# A helical minibinder against D-ribose pyranase

The binder covers a patch of bacterial D-ribose pyranase where a loop, running from Asp28 to Ala35, lies beside a helix spanning His98 to Glu104. Trp121 and an acidic pair, Glu71 and Glu72, complete the main features. The 67-residue binder meets this surface with its second and third helices.

Target sequence: MKRHGILNAELSGAIAALGHGDILIVCDAGFPIPASAKRVDLALVQGIPTIEQVLEAVVSEFIPEKIVFAEEMKANNPPLARTVERIFGADDLATVSHAEMLSEMGGRAKVIVRTGDFNPWGNIALVSGVDAPRWFDRAEVVTPPDYQKRIARMKRS

Starting binder: SSPADRAERMMDELERELAASDSPNAPRLMELLQKLRESFEPIRAEGMSDPQAMQFIRAVEDLRAQI

This is the structural model for those sequences.
């Protein structure tokens, strides 16, 4: 049995397969998941699991560099927007329209994780990053300026 | 009619509304609507559930609100 982390085999395997720049979406129960994406369906019943529960589990084993959600969530569902900011911090958040979440983001996603949550605009795209502190921790390797900034932010969180 | 039929009618109506609009947002909203339609079509062909259709309806309403 795994010591800790994600116990769901399909979700754990899907995260392990993500490369830099790949997109994982955590979505509400109604998100129209396209056939092109790997569907990881965790929904048991209404409200289980919640978006928050799944995001907390994913962030424990996944290093995102950009977090994208709907402008309409930020404007019309502040409690969920605050939850996203609390989990990921403010530095890497971005918004697109809800229409773009359903179209461009949904179409680009490698993995879409369905929750049981009935939470409006409840779709969060996570762009896979790298473990920058570990990646550049080698003798004589020159860390690019953009990664120097990211390493500083990762140490603050 | 089904929620999927309603979503499609709403996209058709919004397209006509944007084509007639002099709003500075209309060109961008038309582009977003066409991208939304491109995502809608294959999902509908696979068998769209009512909750999925309601997501598209909400997205069309969100676009219309920006005119």
């Amino acid at each position: 049995m795994k010591r800790h982390g994600i116990l769901n085999a399909e979700l754990s395997g899907a995260i392990a397969a993500l490369g830099h720049g790949d997109i994982l979406i955590v979505c509400d129960a109604g998100f129209p998941i396209p056939a092109s994406a790997k569907r990881v369906d965790l929904a048991l019943v209404q409200g289980i699991p919640t978006i928050e529960q799944v995001l907390e589990a994913v962030v424990s084993e996944f290093i995102p560099e950009k977090i994208v959600f709907a402008e309409e969530m930020k404007a019309n569902n502040p409690p969920l927007a605050r939850t996203v900011e609390r989990i990921f911090g403010a530095d890497d958040l971005a918004t697109v329209s809800h229409a773009e979440m359903l179209s461009e983001m949904g179409g680009r996603a490698k993995v879409i994780v369905r929750t049981g949550d009935f939470n409006p605009w409840g779709n969060i795209a996570l762009v896979s990053g790298v473990d920058a502190p570990r990646w550049f921790d080698r003798a004589e390797v020159v860390t690019p300026p953009d990664y120097q900034k990211r390493i500083a932010r990762m140490k603050r969180s | 009619s089904s929620p999927a039929d309603r979503a499609e009618r709403m996209m058709d109506e919004l397209e006509r509304e944007l084509a007639a609009s002099d709003s500075p947002n209309a060109p961008r909203l038309m582009e977003l609507l066409q991208k939304l339609r491109e995502s809608f079509e294959p999902i509908r062909a696979e068998g769209m559930s009512d909750p999925q259709a309601m997501q598209f309806i909400r997205a069309v309403e969100d676009l219309r609100a920006q005119i």

All structures and binding outcomes here are computer predictions, not measurements. Each step edits the best design so far, called the incumbent, and is compared with it.

## The third helix, from Pro32 to Trp121

Step 1 is F56Y. In this variant, the binder's predicted hold on the target is stronger. Binder Phe56 rests against the target's Pro32 and Leu102, and tyrosine keeps that nonpolar seat. Its hydroxyl finds no new partner, so the contacts leave the gain unexplained. Tyr56 joins the incumbent.

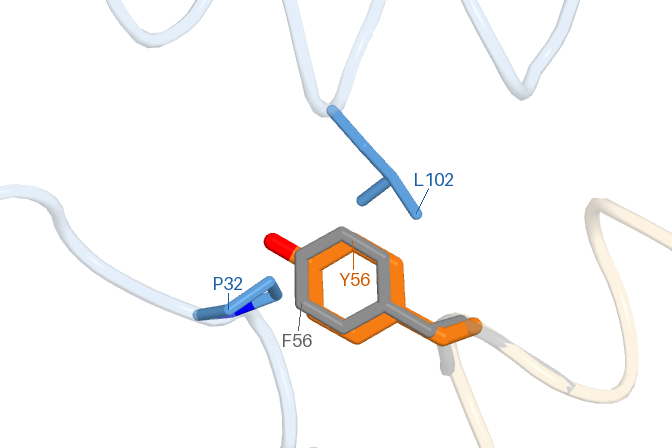
F56Y beside Pro32 and Leu102, with the old side chain gray, the new one orange and target residues blue. In every panel, a dashed line is a polar contact in that particular model; the text goes by what most predictions agree on, which may be fewer bonds.

Step 2 is Q52H, under which affinity will probably fall sharply. Binder Gln52 lies against the target's Pro32, but the histidine variant cannot be placed with confidence. A rigid ring may fit this loop less readily than a flexible chain.

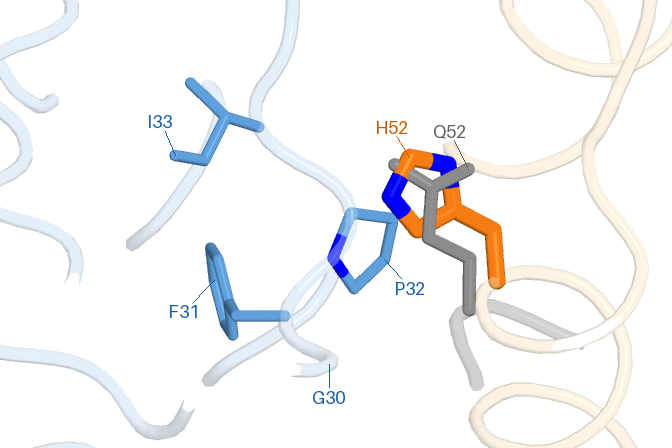
Q52H near target residues Gly30 to Ile33.

Step 3 is D62N, and the complex is predicted to be looser than the incumbent's. Binder Asp62 sits near the like-charged target Glu72, yet hydrogen-bonds to His98 and Trp121. Asparagine removes the repulsion but loses those bonds, and binder Arg58 also slips off His98 and Trp121. The carboxylate's bonds seem to outweigh its electrostatic cost.

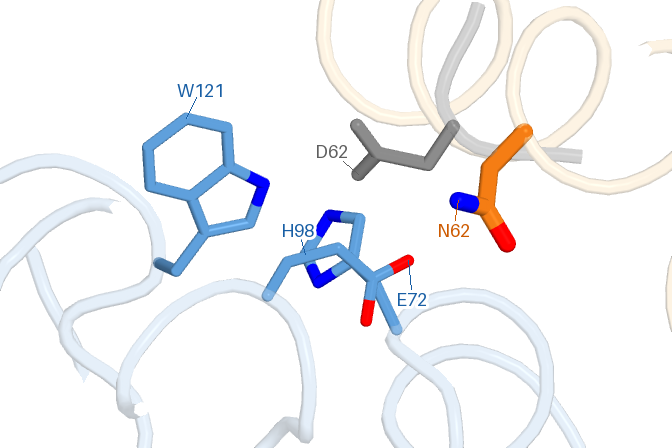
D62N among target Glu72, His98 and Trp121.

## The ends of the second helix's footprint

Step 4 is E46F, and the predicted direction for binding is downward. Binder Glu46 only grazes the target's Ala35, and phenylalanine makes no lasting contact. A hydrophobic ring probably offers little without a surface to bury against.

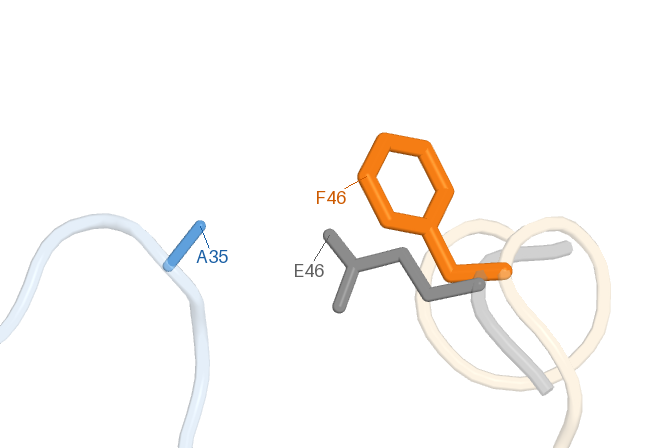
E46F near target Ala35.

Step 5 is L32Y. Versus the incumbent, this variant is probably the weaker binder. Binder Leu32 leans on the target's Glu100, whose side chain has a nonpolar stem. With tyrosine, no reliable arrangement emerges, perhaps because the ring is too bulky.

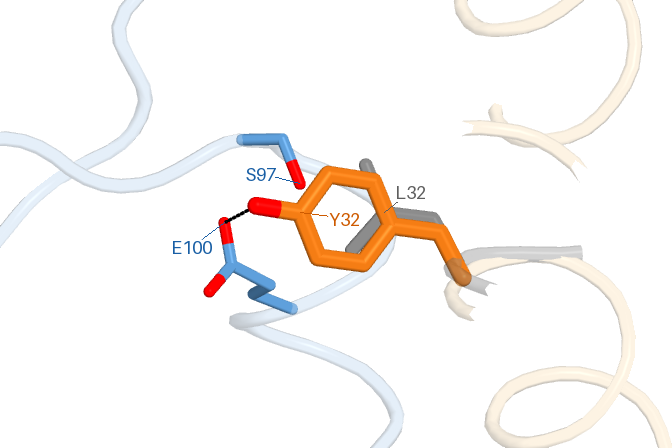
L32Y near target Ser97 and Glu100.

Step 6 is L32I. Think of it as a predicted upgrade to binding. Isoleucine touches Glu100 just as leucine does, so the contacts do not explain the difference, though branching nearer the backbone may give a closer fit. Ile32 is carried forward.

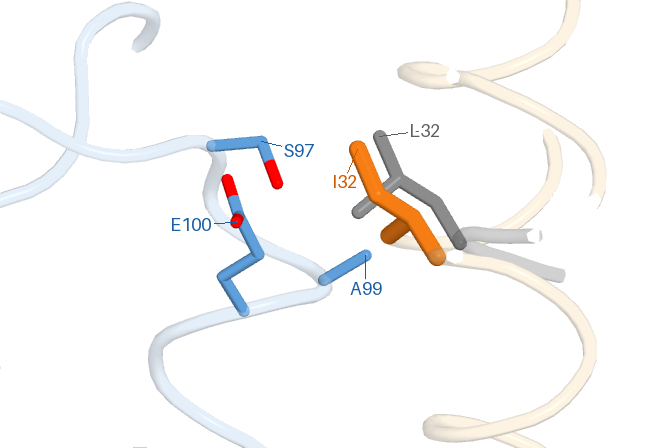
L32I beside target Ser97, Ala99 and Glu100.

## Around Leu102 and Ser103

Step 7 is Y56W, and the binder's modelled hold is much weaker. Binder Tyr56 nestles against the target's Pro32 and Leu102, whereas tryptophan leaves the binder's position uncertain. A site that accepts phenylalanine and tyrosine may lack room for a fused ring system.

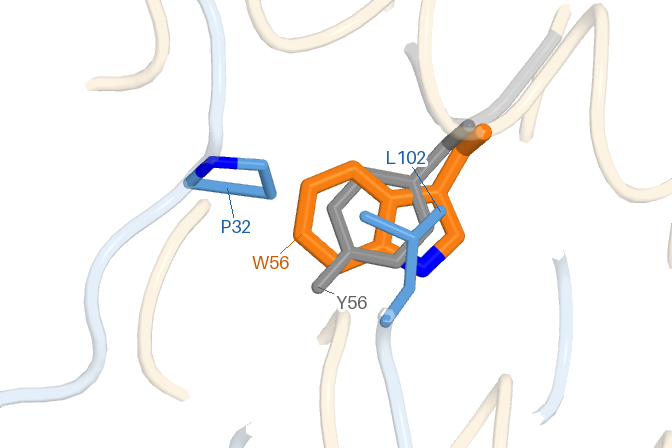
Y56W with target Pro32 and Leu102.

Step 8 is S39G/Y56F, with which affinity is expected to drop steeply. Binder Ser39 rests on the target's Ser103, which glycine hardly reaches. Phe56 retains Pro32 and Leu102, while binder Gln55 loses target Phe31. Step 1 suggests that reverting to phenylalanine costs something, and glycine may add to that, but it is not tested alone.

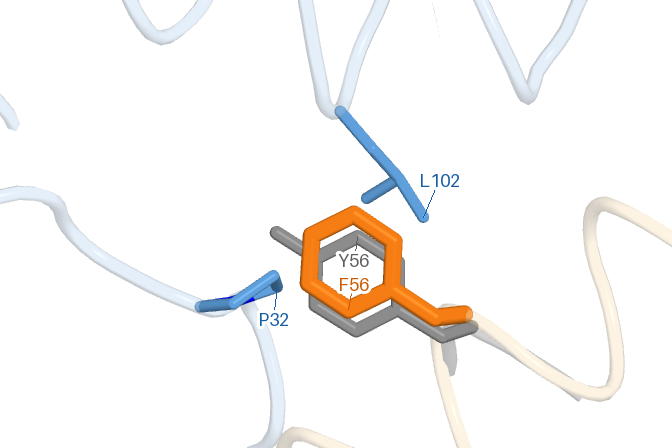
Y56F with target Pro32 and Leu102.

Step 9 is L36V, giving a complex computed to be less tight than the incumbent's. Binder Leu36 spans the target's Ala99 and Leu102, while the shorter valine reaches only Ala99. The lost hydrophobic contact is the likely cost.

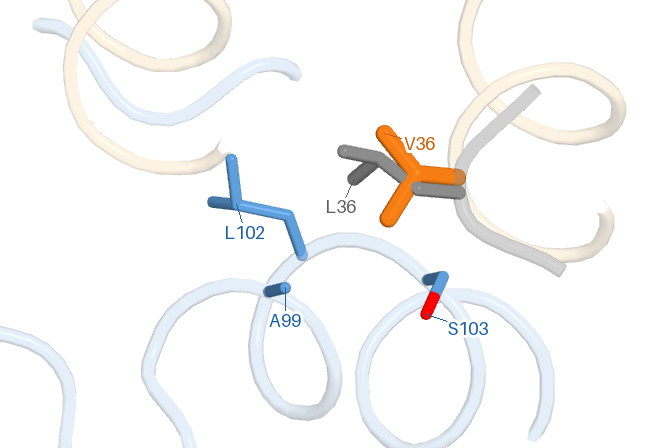
L36V facing target Ala99, Leu102 and Ser103.

## His98 and its neighbours

Step 10 is R58K, and predicted binding moves down. Binder Arg58 lies against the target's His98 and Trp121, and lysine keeps both the charge and the partners. The contacts give no clear reason, although arginine's flat guanidinium group generally suits aromatic rings.

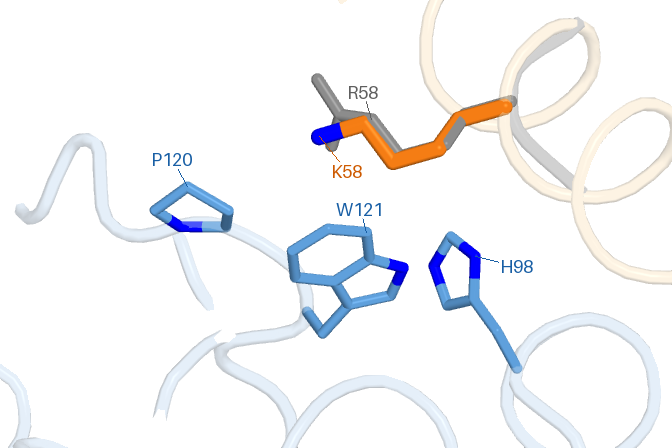
R58K beside target His98, Pro120 and Trp121.

Step 11 is Q55N, probably a weaker binder than the incumbent. Binder Gln55 hydrogen-bonds to the target's Asp28 and His98 and lies along Gly30, Phe31 and Pro32. Asparagine keeps His98 and Pro32 and bonds to the Gly30 backbone, but loses Asp28 and Phe31. It appears too short to span the site.

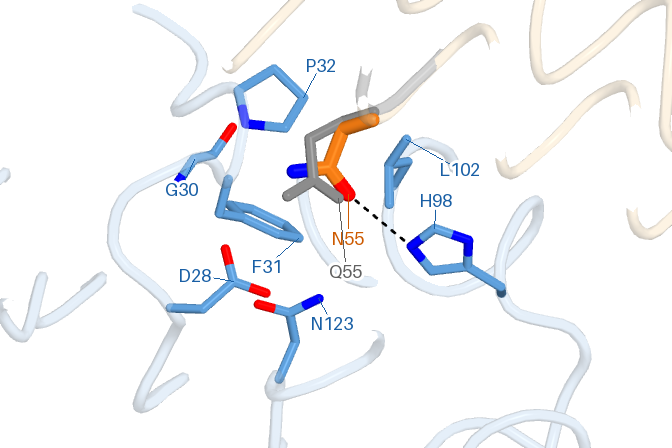
Q55N among target Asp28, Gly30, Phe31, Pro32 and His98.

## The second helix against the target helix

Step 12 is S39P. Count it as a large predicted downgrade. Proline touches the target's Ser103 as binder Ser39 does, so the contacts offer no explanation. Proline lacks a backbone amide hydrogen, however, and may distort the helix that also carries binder Ile32 and Leu36.

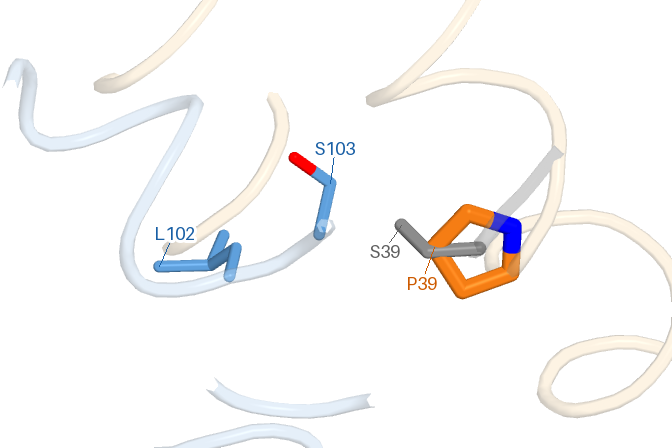
S39P beside target Leu102 and Ser103.

Step 13 is I32H, and the binder's predicted grip is far weaker. Binder Ile32 rests on the target's Glu100, but histidine yields no trustworthy placement. Together with the tyrosine result, this suggests that the position prefers aliphatic chains to polar rings.

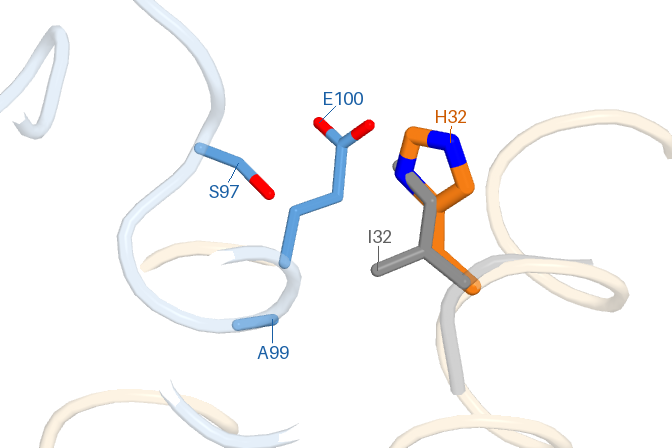
I32H near target Ser97, Ala99 and Glu100.

## Between the loop and the target helix

Step 14 is Q55H, and affinity will probably decrease. Histidine keeps binder Gln55's bond to the target's Asp28 and its loop contacts, adding Leu102 and a bond to the Gly30 backbone. It loses the bond to His98, however. Since asparagine loses Asp28 instead, glutamine's advantage may lie in bridging the two.

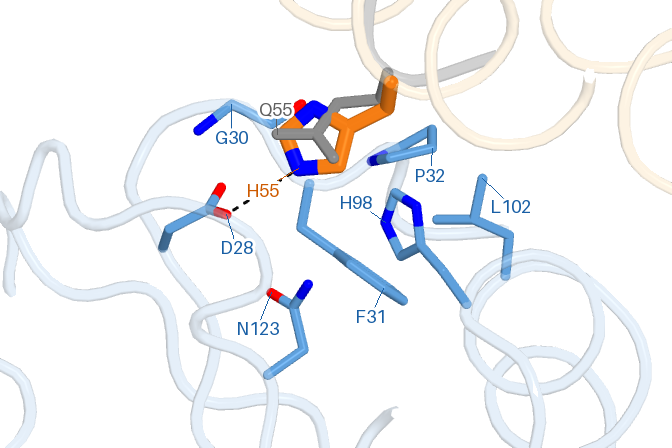
Q55H among target Asp28, Gly30, Phe31, Pro32, His98 and Leu102.

Step 15 is S39F/R58L, and the modelled complex is much looser than the incumbent's. Binder Phe39 extends beyond the target's Ser103 to Pro34 and Gly107, but Leu58 only brushes His98 and Trp121, where arginine lay firmly. Binder Ile32 gains target Ala99, and Gln55 loses Phe31. Either crowding at 39 or lost reach at 58 could be responsible.

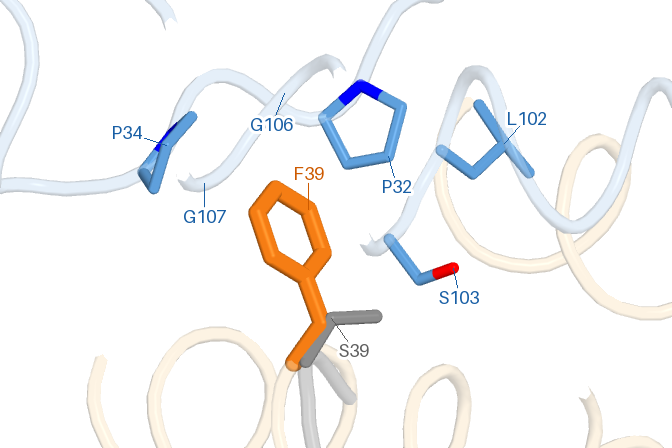
S39F near target Pro34, Ser103 and Gly107.

Step 16 is A59T, and predicted binding heads sharply downward. Binder Ala59 meets the target's Ala99, and with threonine the complex has no dependable geometry. Facing methyl groups suggest a close approach, with little room for a branched, polar side chain.

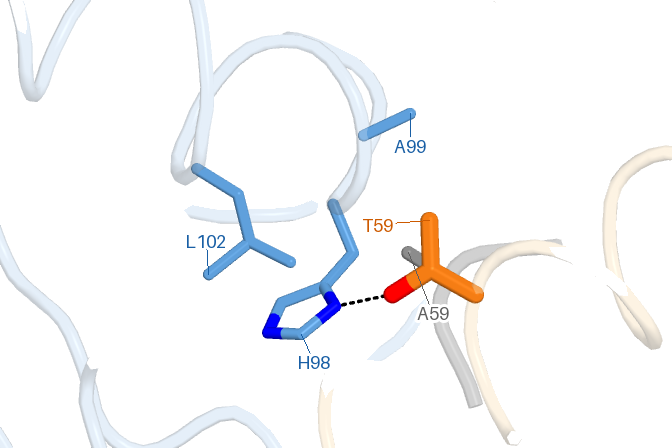
A59T facing target His98, Ala99 and Leu102.

Step 17 is E46D/Q55N, likely a weaker binder than the incumbent. Binder Asp46 loses glutamate's faint touch on the target's Ala35. Asn55 bonds to His98 and the Gly30 backbone and touches Pro32 and Leu102, but again misses Asp28. Q55N alone is unfavorable in step 11, so it could account for this result, leaving E46D's effect unknown.

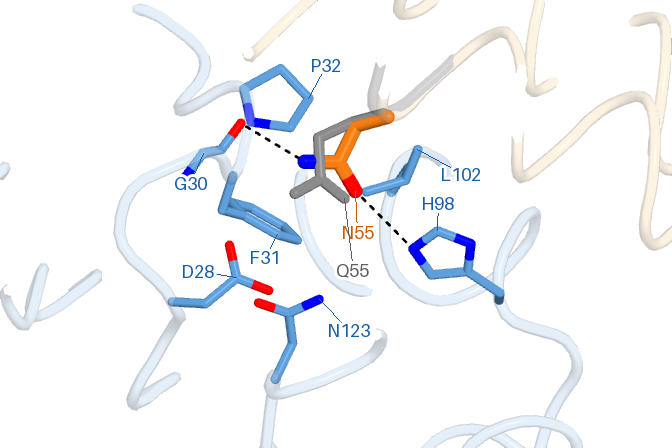
Q55N among target Asp28, Gly30, Pro32, His98 and Leu102.

## The acidic pair and the loop's edge

Step 18 is Q66K. Think of it as a computed gain in binding. Binder Gln66 hydrogen-bonds to the target's Glu72, whereas lysine forms salt bridges with Glu71 and Glu72. A long, positive side chain complements this acidic corner, which probably explains the gain. Lys66 enters the incumbent.

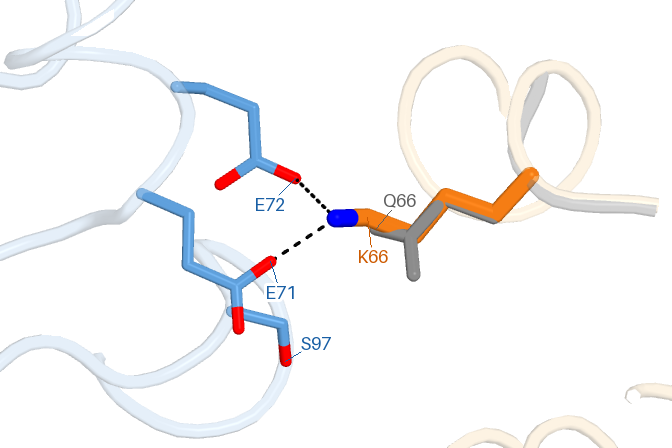
Q66K beside target Glu71, Glu72 and Ser97.

Step 19 is P42G/Q52M, and the binder's predicted hold is stronger. Neither proline nor glycine at binder position 42 steadily contacts the target, and Met52 takes over glutamine's place against target Pro32. Elsewhere, binder Ser39 now hydrogen-bonds to the target's Leu102 backbone, and Glu46 settles against Ala35, bonding to its backbone. Removing proline may let the second helix adjust, and flexible, nonpolar methionine may suit Pro32, but their contributions cannot be separated. Both edits are kept.

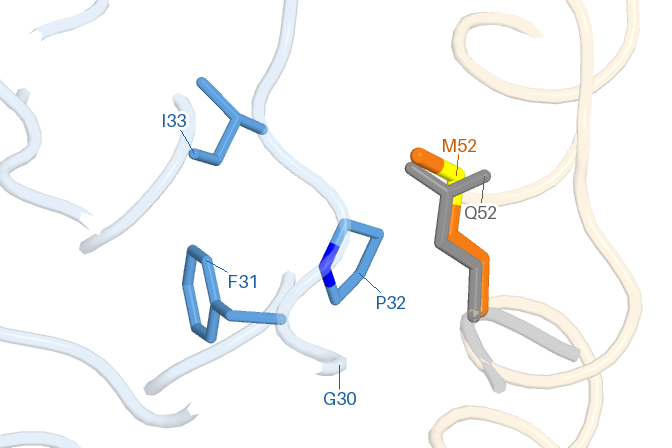
Q52M near target residues Gly30 to Ile33.

## What this surface asks of a binder

The best design overall carries L32I/P42G/Q52M/F56Y/Q66K. It is predicted to bind far better than the start, with a confidently modelled interface.

Final binder: SSPADRAERMMDELERELAASDSPNAPRLMEILQKLRESFEGIRAEGMSDPMAMQYIRAVEDLRAKI

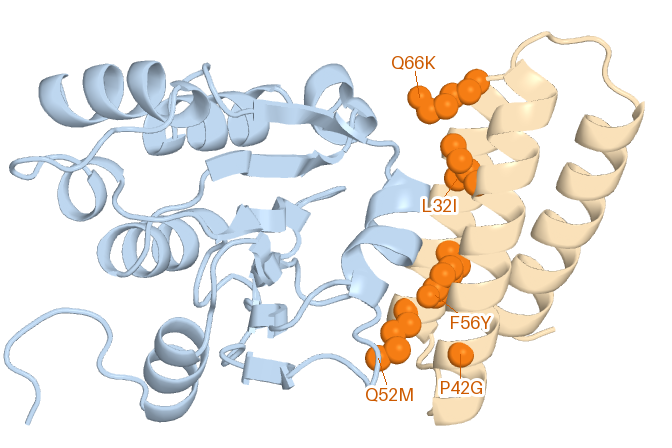
The final complex, with the target pale blue, the binder pale orange and side chains that differ from the start as orange spheres.

The predictions favor a closely fitted nonpolar center. Binder Tyr56 covers the target's Pro32 and Leu102, Leu36 reaches Ala99 and Leu102, and small Ala59 meets Ala99. Binder position 32 does best with isoleucine against target Glu100, and 52 accepts a flexible chain against Pro32.

Around that center, they favor polar groups of particular length and shape. Binder Gln55 bridges the target's Asp28 and His98, while Asp62 bonds to His98 and Trp121 and Arg58 lies against them. Small Ser39 reaches the target helix's backbone, and Glu46 that of the loop. Positive charges meet the target's acids: binder Lys66 at Glu71 and Glu72, and the unedited Arg28 and Lys35 at Glu100 and Glu104, respectively.

The predictions argue against polar rings at binder position 32, histidine at 52, phenylalanine at 46, tryptophan at 56, threonine at 59 and proline at 39. They also disfavor seemingly conservative swaps at 36, 55, 58 and 62, where reach, shape or hydrogen bonding appears to matter more than general resemblance.